Scientist: How does a small helical binder cover a surface where greasy side chains lie among charges and exposed loop backbone? The target is a NUDIX hydrolase domain-like protein from Aspergillaceae: MDTYGNSLDAKGRPIVRTGVNAFVFRPDGTFLMGIRKGSHGAGTWGLPGGHLEFGESLEECVHRELKEETDLEVSNVQFFTVTNDFFTNEKKHYTTNFFTAKVMDSEKEAQIMEPNKCDEWAWFTWEEVMDYYREGEDKENKFKEGPLFLPTASLILQREELHPLGFHLMKSVPKTKFVKE

The starting minibinder has 64 residues: MRRLIRELERLVRRFYRRGIMTDEMFDFFMELIEFFRRSPASDKLRRRIRALIRMLERAERRAA

Here is the predicted structure of the unmutated complex.
Amino acid sequence: MDTYGNSLDAKGRPIVRTGVNAFVFRPDGTFLMGIRKGSHGAGTWGLPGGHLEFGESLEECVHRELKEETDLEVSNVQFFTVTNDFFTNEKKHYTTNFFTAKVMDSEKEAQIMEPNKCDEWAWFTWEEVMDYYREGEDKENKFKEGPLFLPTASLILQREELHPLGFHLMKSVPKTKFVKE
Amino acid sequence: MRRLIRELERLVRRFYRRGIMTDEMFDFFMELIEFFRRSPASDKLRRRIRALIRMLERAERRAA
């Protein structure tokens, strides 16, 4: 393991890790984001998610991470896209697999089940995220000046015009760029 | 806002009839449309509805 906590390959090179992020929708079309803590991207707003573990599917990872982090259960878990993300300051490299899902109980609040990893959960529209990313606009101070998590920014940059509610309908070839902080 | 909601619903139902949209996606969009119907009209909601319409129209052109 290197000084940044990366596992190493047989030649001593840091390995690339697999992550998942999920757009977890309520019936009003809002989705969950939280302020990250204690790891790469600390202090940024990101989608709930985490690392793929040995022996689980990507969908199982989505269910597990949501339950562990928020106590929410979801249905209709569907693959969305993938980004290739290098965290220059933390020296970590992920492929981030994005999914969409629907909360099973829309009246249940997301809980901070892992307070060492997340400070706050809040619900956003895609338009709010796009206004903040493109214009710095945050009239209701929902983002509290916190930047977007790198994979979320990568998604916007690489998948322009893609709305998370309609991603399967867009039949476009994903563009993948190496995105750095 | 009623006209935009009707336009969105027509598109969603057309996608479903053409087999482009799964049962689960259709059900979700119909729930979302009902949320829009119950909501007071606002510029924020109109903007959200227009974005969904544009997304579906773009997808429809690519599917043709």
């Amino acid at each position: 393991m290197d000084t940044y906590g990366n596992s190493l390959d047989a030649k001593g090179r840091p390995i690339v890790r697999t992550g998942v992020n999920a757009f977890v929708f309520r019936p009003d079309g809002t989705f969950l984001m939280g302020i990250r803590k204690g790891s790469h991207g600390a202090g940024t707003w990101g989608l709930p998610g985490g690392h793929l573990e040995f022996g689980e599917s990507l969908e199982e990872c989505v269910h597990r991470e949501l339950k562990e982090e928020t106590d929410l259960e979801v249905s209709n878990v569907q693959f969305f896209t993938v980004t290739n993300d290098f965290f220059t300051n933390e020296k970590k490299h992920y492929t981030t697999n994005f999914f969409t899902a629907k909360v099973m109980d829309s009246e249940k609040e997301a809980q901070i089940m892992e307070p060492n990893k997340c400070d706050e959960w809040a619900w956003f529209t895609w338009e709010e995220v796009m206004d903040y990313y493109r214009e710095g606009e945050d009239k209701e101070n929902k983002f509290k000046e916190g930047p977007l998590f790198l994979p979320t920014a990568s998604l916007i940059l690489q998948r322009e015009e893609l709305h998370p509610l309609g991603f399967h309908l867009m039949k476009s070839v994903p563009k993948t760029k190496f995105v750095k902080e | 806002m009623r006209r935009l909601i009707r336009e969105l619903e027509r598109l969603v139902r057309r996608f479903y009839r053409r087999g482009i949209m799964t049962d689960e996606m259709f059900d979700f969009f119909m729930e979302l449309i009902e949320f829009f119907r119950r909501s007071p009209a606002s510029d924020k909601l109109r903007r959200r509805i227009r974005a969904l319409i544009r997304m579906l129209e773009r997808a429809e052109r690519r599917a043709a």

Colleague: Its second helix meets target F25, P27 and K102, while its third lies along the target loop carrying H163 and L165. Every structure and effect here comes from prediction, with nothing measured. Each trial mutates the best design so far, the parent.

Scientist: How do R58->W and R62->W affect affinity?

Colleague: Predicted affinity decreases. In helix 3, R58 rests against target E161 and hydrogen-bonds to its backbone. W58 gives this up and only grazes target M170. W62 packs against M170 more than the arginine does, apparently without making up the loss.

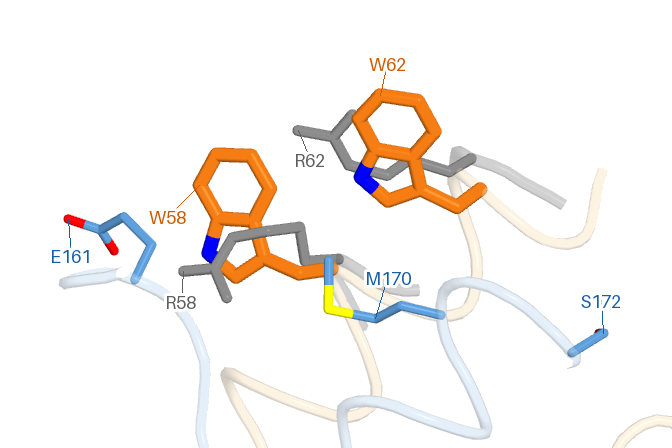
R58->W and R62->W near target E161 and M170, with old side chains gray, new ones orange and target residues blue. Throughout, dashed lines are the polar contacts of just the one model drawn; a bond that most other predictions lack is treated as absent in the text.

Scientist: Could L52->R with R62->W cost the binder some grip?

Colleague: Yes, the predicted grip loosens sharply. L52, in helix 3, lies against target H163 and L165, where burying a charge could be costly. The variant has no reliable placement, so that remains an inference.

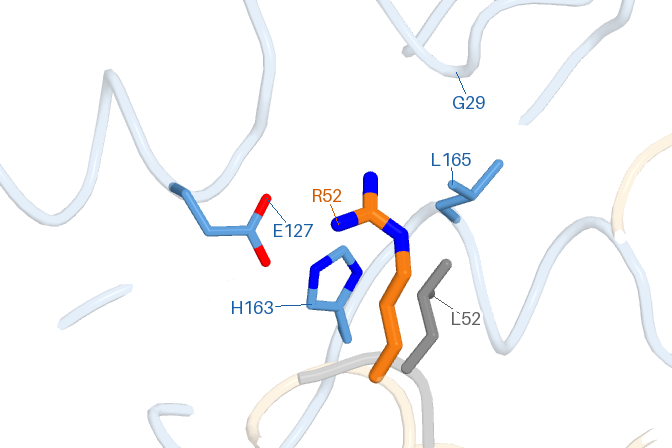
L52->R with target E127, H163 and L165.

Scientist: Would ordering F15->L with L32->I give me a better binder?

Colleague: No, a worse one is predicted. In helix 1, the smaller L15 loses the phenylalanine's contact with target L169. In helix 2, position 32 shifts from target D28 to G29 and L165. Helix 3 also loses packing on target E127 and H163 while gaining E128, suggesting the disturbance spreads.

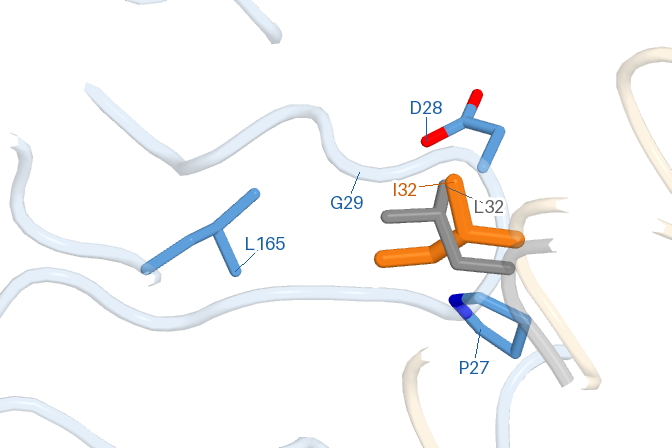
L32->I with target D28, G29 and L165.

Scientist: Would F28->I with L52->Y be preferred over the parent?

Colleague: Neither is predicted to bind better, so the parent stays. I28, in helix 2, keeps target K102 and L165 but loses F25. Y52 trades packing on target L165 for a hydrogen bond to H163. Binder D27 gains a salt bridge to target K102 while binder R58 loses its hydrogen bond, so the changes may cancel.

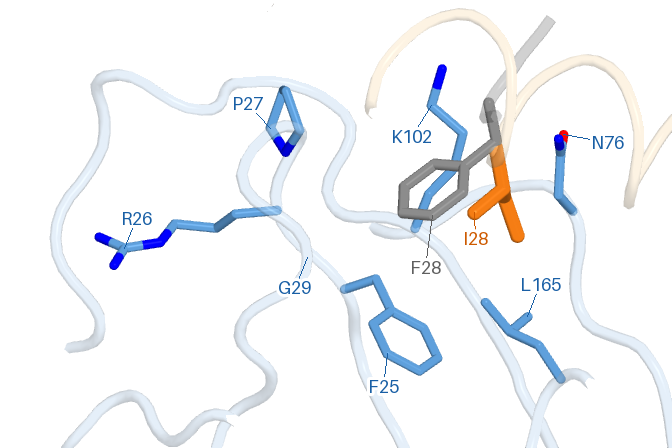
F28->I with target F25, K102 and L165.

Scientist: What do F28->G and L56->R do to affinity?

Colleague: Predicted affinity falls steeply, and no dependable pose emerges. Glycine removes the ring covering target F25, K102 and L165 and tends to weaken helices. Arginine puts a charge where helix 3 meets target L169. Either could be responsible.

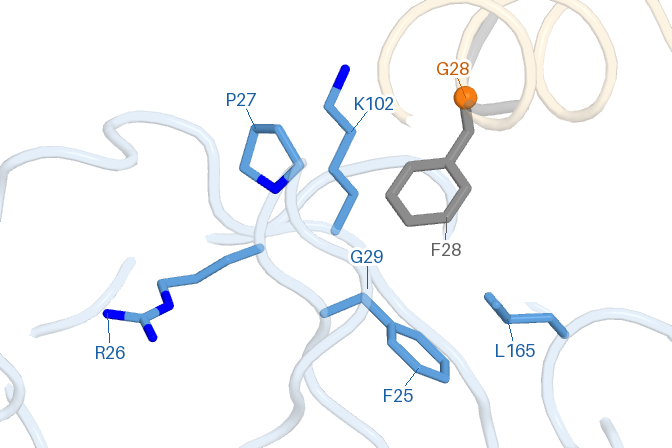
F28->G laid onto the parent's pose, with target F25, K102 and L165.

Scientist: Could F28->L with R62->L weaken the grip?

Colleague: Yes, the modelled grip loosens greatly. Leucine may fit the patch around target F25 poorly, and R62 only brushes target M170 to begin with. With the variant's placement uncertain, contacts cannot settle the cause.

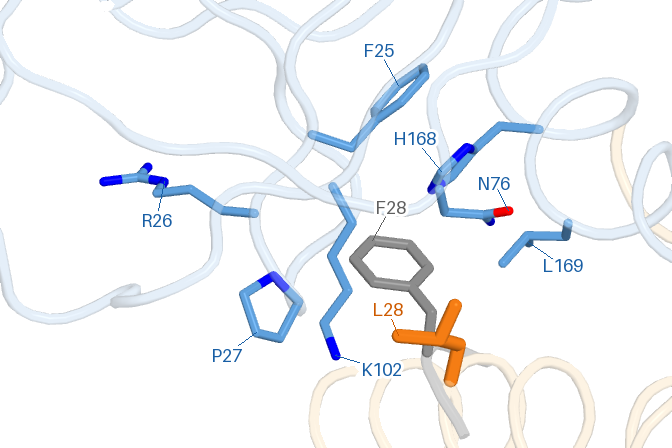
F28->L with target F25, P27 and K102.

Scientist: Would I get a better binder from I20->P with E31->D?

Colleague: No, a far worse one is expected. Loop residue I20 packs against target L169, which proline hardly reaches. In helix 2, the shorter D31 keeps the salt bridge to target K102 but leaves P27. Lost packing or an altered loop could explain the drop.

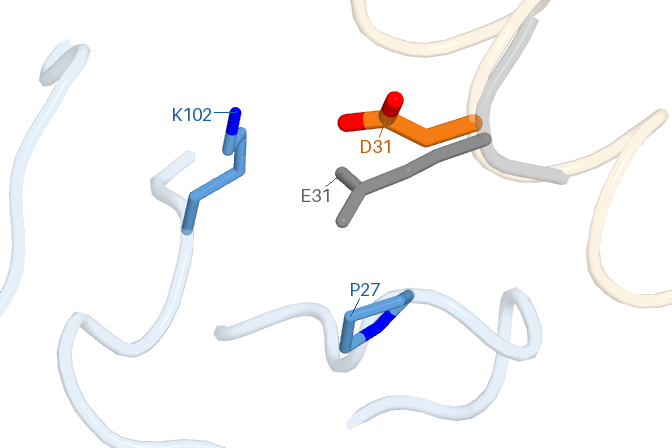
E31->D with target P27 and K102.

Scientist: Is E24->L with E31->N preferable to the parent?

Colleague: No, the parent is predicted to bind far better. Early in helix 2, L24 touches target N76 just as the glutamate does. Neutral N31 loses the salt bridge to target K102 and only skims it and P27, making that mutation the likelier cause.

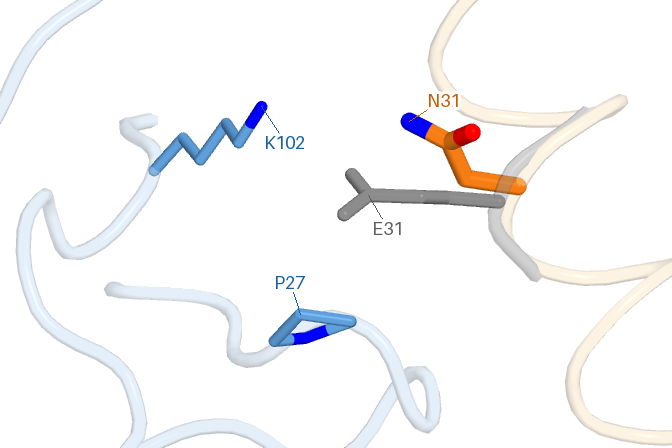
E31->N with target P27 and K102.

Scientist: How does affinity respond to F28->I with A59->V?

Colleague: Computed affinity drops a long way. I28 retains target K102 but loses F25 and L165, while V59, in helix 3, adds target L169 to alanine's M170 contact. Hydrogen bonds appear at target N76 and Q78, but the salt bridge to target D131 and the hydrogen bond to E161 disappear. Since I28 is tolerated alongside Y52, the combination seems to matter.

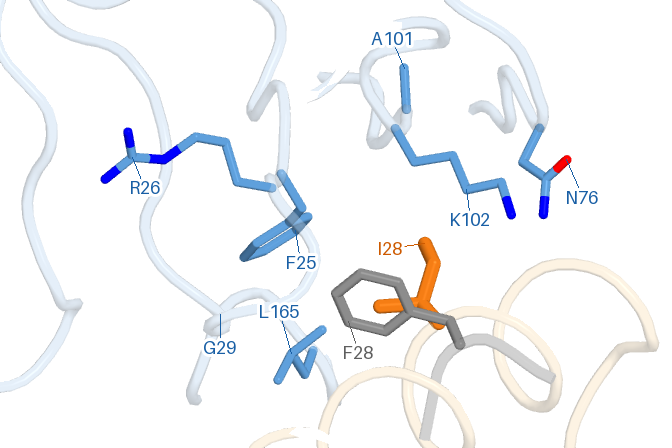
F28->I with target F25, N76, K102 and L165.

Scientist: Could F28->I with F29->Y cost some grip?

Colleague: No, the predicted grip tightens, and this becomes the parent. Binder F29, in helix 2, scarcely reaches target L165, whereas tyrosine packs against it and hydrogen-bonds to its backbone. I28 holds target F25 and K102, giving up L165. Binder T22 and E24 gain hydrogen bonds to target Q78 and N76, though binder R58 loses its own. Tyrosine's hydroxyl plausibly suits the exposed backbone, but the credit belongs to the pair.

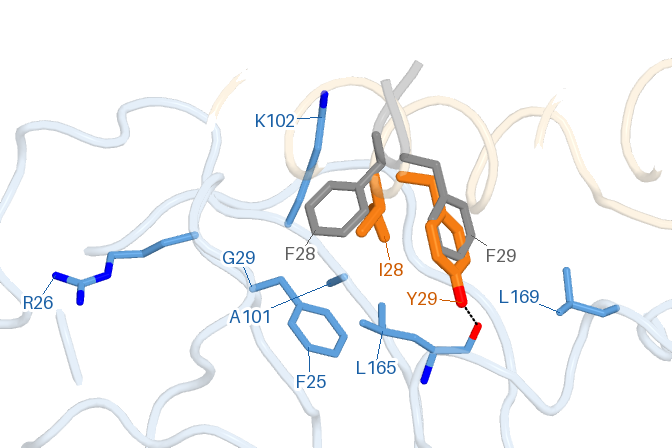
F28->I and F29->Y with target F25, K102 and L165.

Scientist: Would ordering R48->K with L56->N improve on that?

Colleague: No, the prediction is a far worse binder with no trustworthy pose. R48, in helix 3, hydrogen-bonds to the backbone of target D28 and lies against T125 and E127. Lysine may lack the reach and geometry for this. Binder L56 has no stable target contact in this parent, but asparagine could weaken its helix.

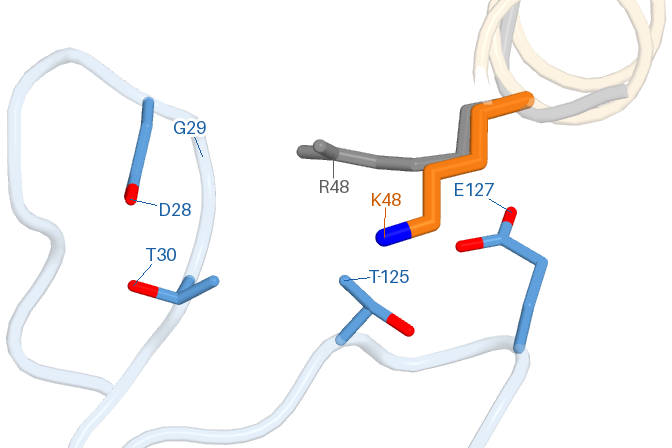
R48->K laid onto the parent's pose, with target D28, T125 and E127.

Scientist: Would F35->K with M55->L engage the target better than the parent?

Colleague: No, predicted binding strongly favors the parent, and the variant cannot be placed reliably. F35, in helix 2, covers target P27 and D28, while M55, in helix 3, fits against target H163, L165 and G166. Lysine sacrifices a flat ring, and branched leucine may fit less easily than flexible methionine.

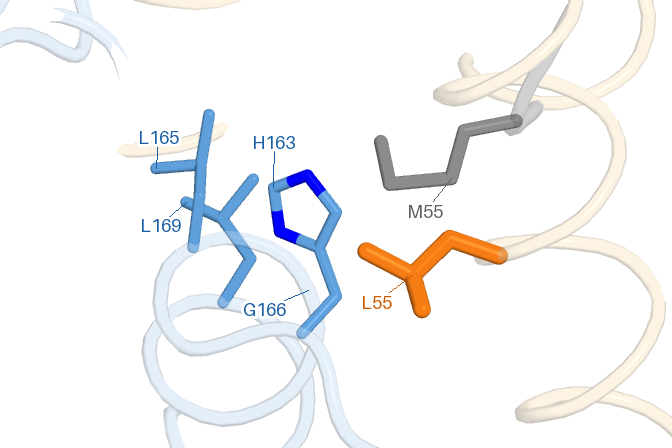
M55->L with target H163, L165 and G166.

Scientist: What is the effect of E31->D with L52->Y?

Colleague: Predicted affinity shows no discernible change, so the parent stays. D31 keeps target P27 and the K102 salt bridge, and Y52 covers target H163 and L165 as leucine does. Binder K44 and R47 lose salt bridges to target E128 and D131, which suggests those are dispensable here.

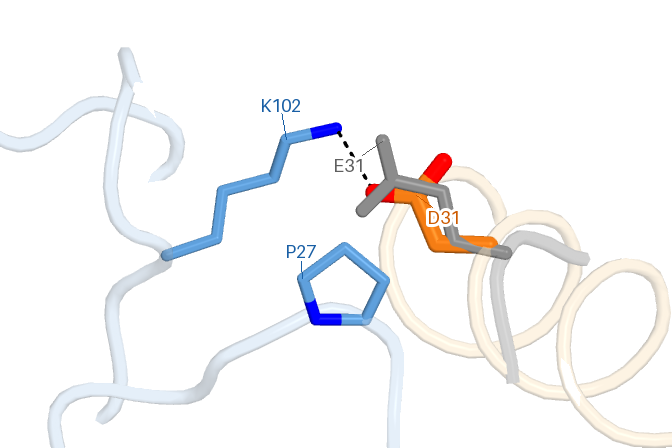
E31->D with target P27 and K102.

Scientist: Could E24->P with A59->V loosen the grip?

Colleague: No, the modelled grip tightens, and both mutations carry forward. P24 preserves the backbone hydrogen bond to target N76 and the packing on N76 and Q78, and proline may steady the start of the helix. V59 reaches target F167, where alanine has no lasting contact. Packing also appears at target G29, E127 and E161, while the E128 and D131 salt bridges go. Given the earlier loss with V59, any benefit probably depends on context.

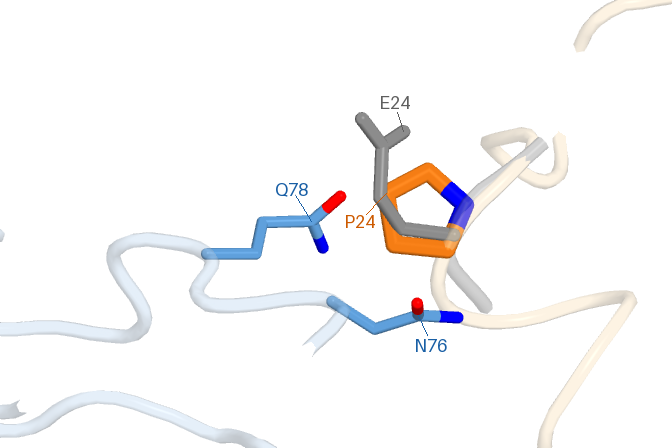
E24->P with target N76 and Q78.

Scientist: Would ordering E31->D with E34->R give me a better binder?

Colleague: No, an equivalent one is predicted, and the parent stays. D31 packs less against target K102 but retains the salt bridge and the P27 contact. Binder position 34, in helix 2, makes no steady contact with either side chain. Binder A63 loses its backbone hydrogen bond to target K171 at no evident cost.

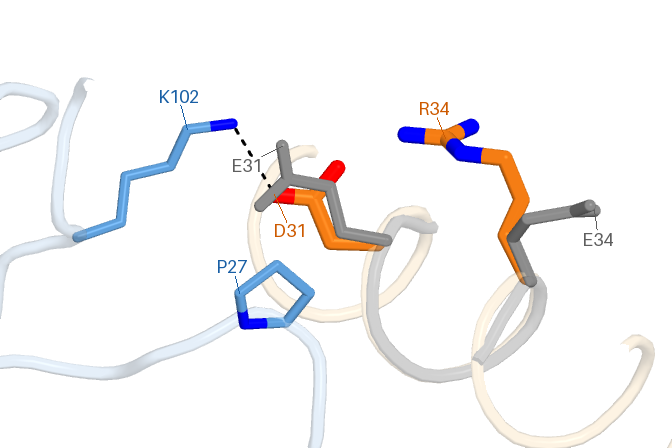
E31->D and E34->R with target P27 and K102.

Scientist: Which design is best overall?

Colleague: The one carrying E24->P, F28->I, F29->Y and A59->V, which has a confidently modelled interface and is predicted to bind better than the start: MRRLIRELERLVRRFYRRGIMTDPMFDIYMELIEFFRRSPASDKLRRRIRALIRMLERVERRAA

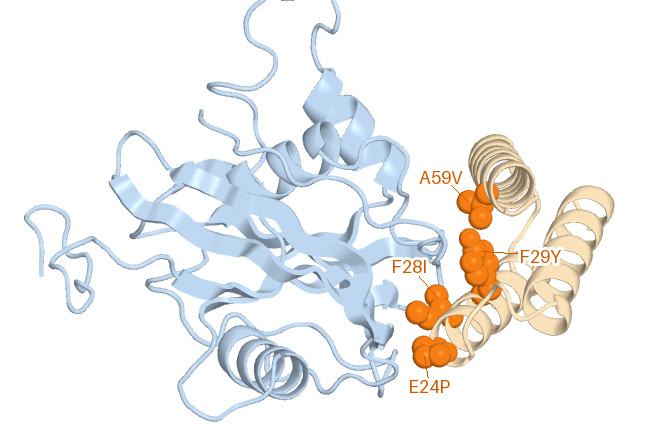
The final complex, with the target pale blue, the binder pale orange and side chains that differ from the start as orange spheres.

Scientist: So what does this target want from a binder?

Colleague: The predictions favor nonpolar packing secured by hydrogen bonds to loop backbone. They favor binder Y29 at target L165, paired with binder I28 over target F25, and binder R48 at the backbone of target D28. Binder position 31 suits an acid facing target K102, with either length tolerated in the later parents. Binder P24 fits beside target N76 and Q78.

Nonpolar side chains cover the rest: binder F35 on target P27, binder L52 and M55 on target L165, and binder F15, I20, M21, L56 and V59 around target F167. Tyrosine is also tolerated at 52.

Because the mutations come in pairs, individual blame is uncertain. Still, the predictions disfavor binders with positive charge at 35, 52 or 56, glycine or leucine at 28, proline at 20, a neutral amide at 31, or lysine at 48.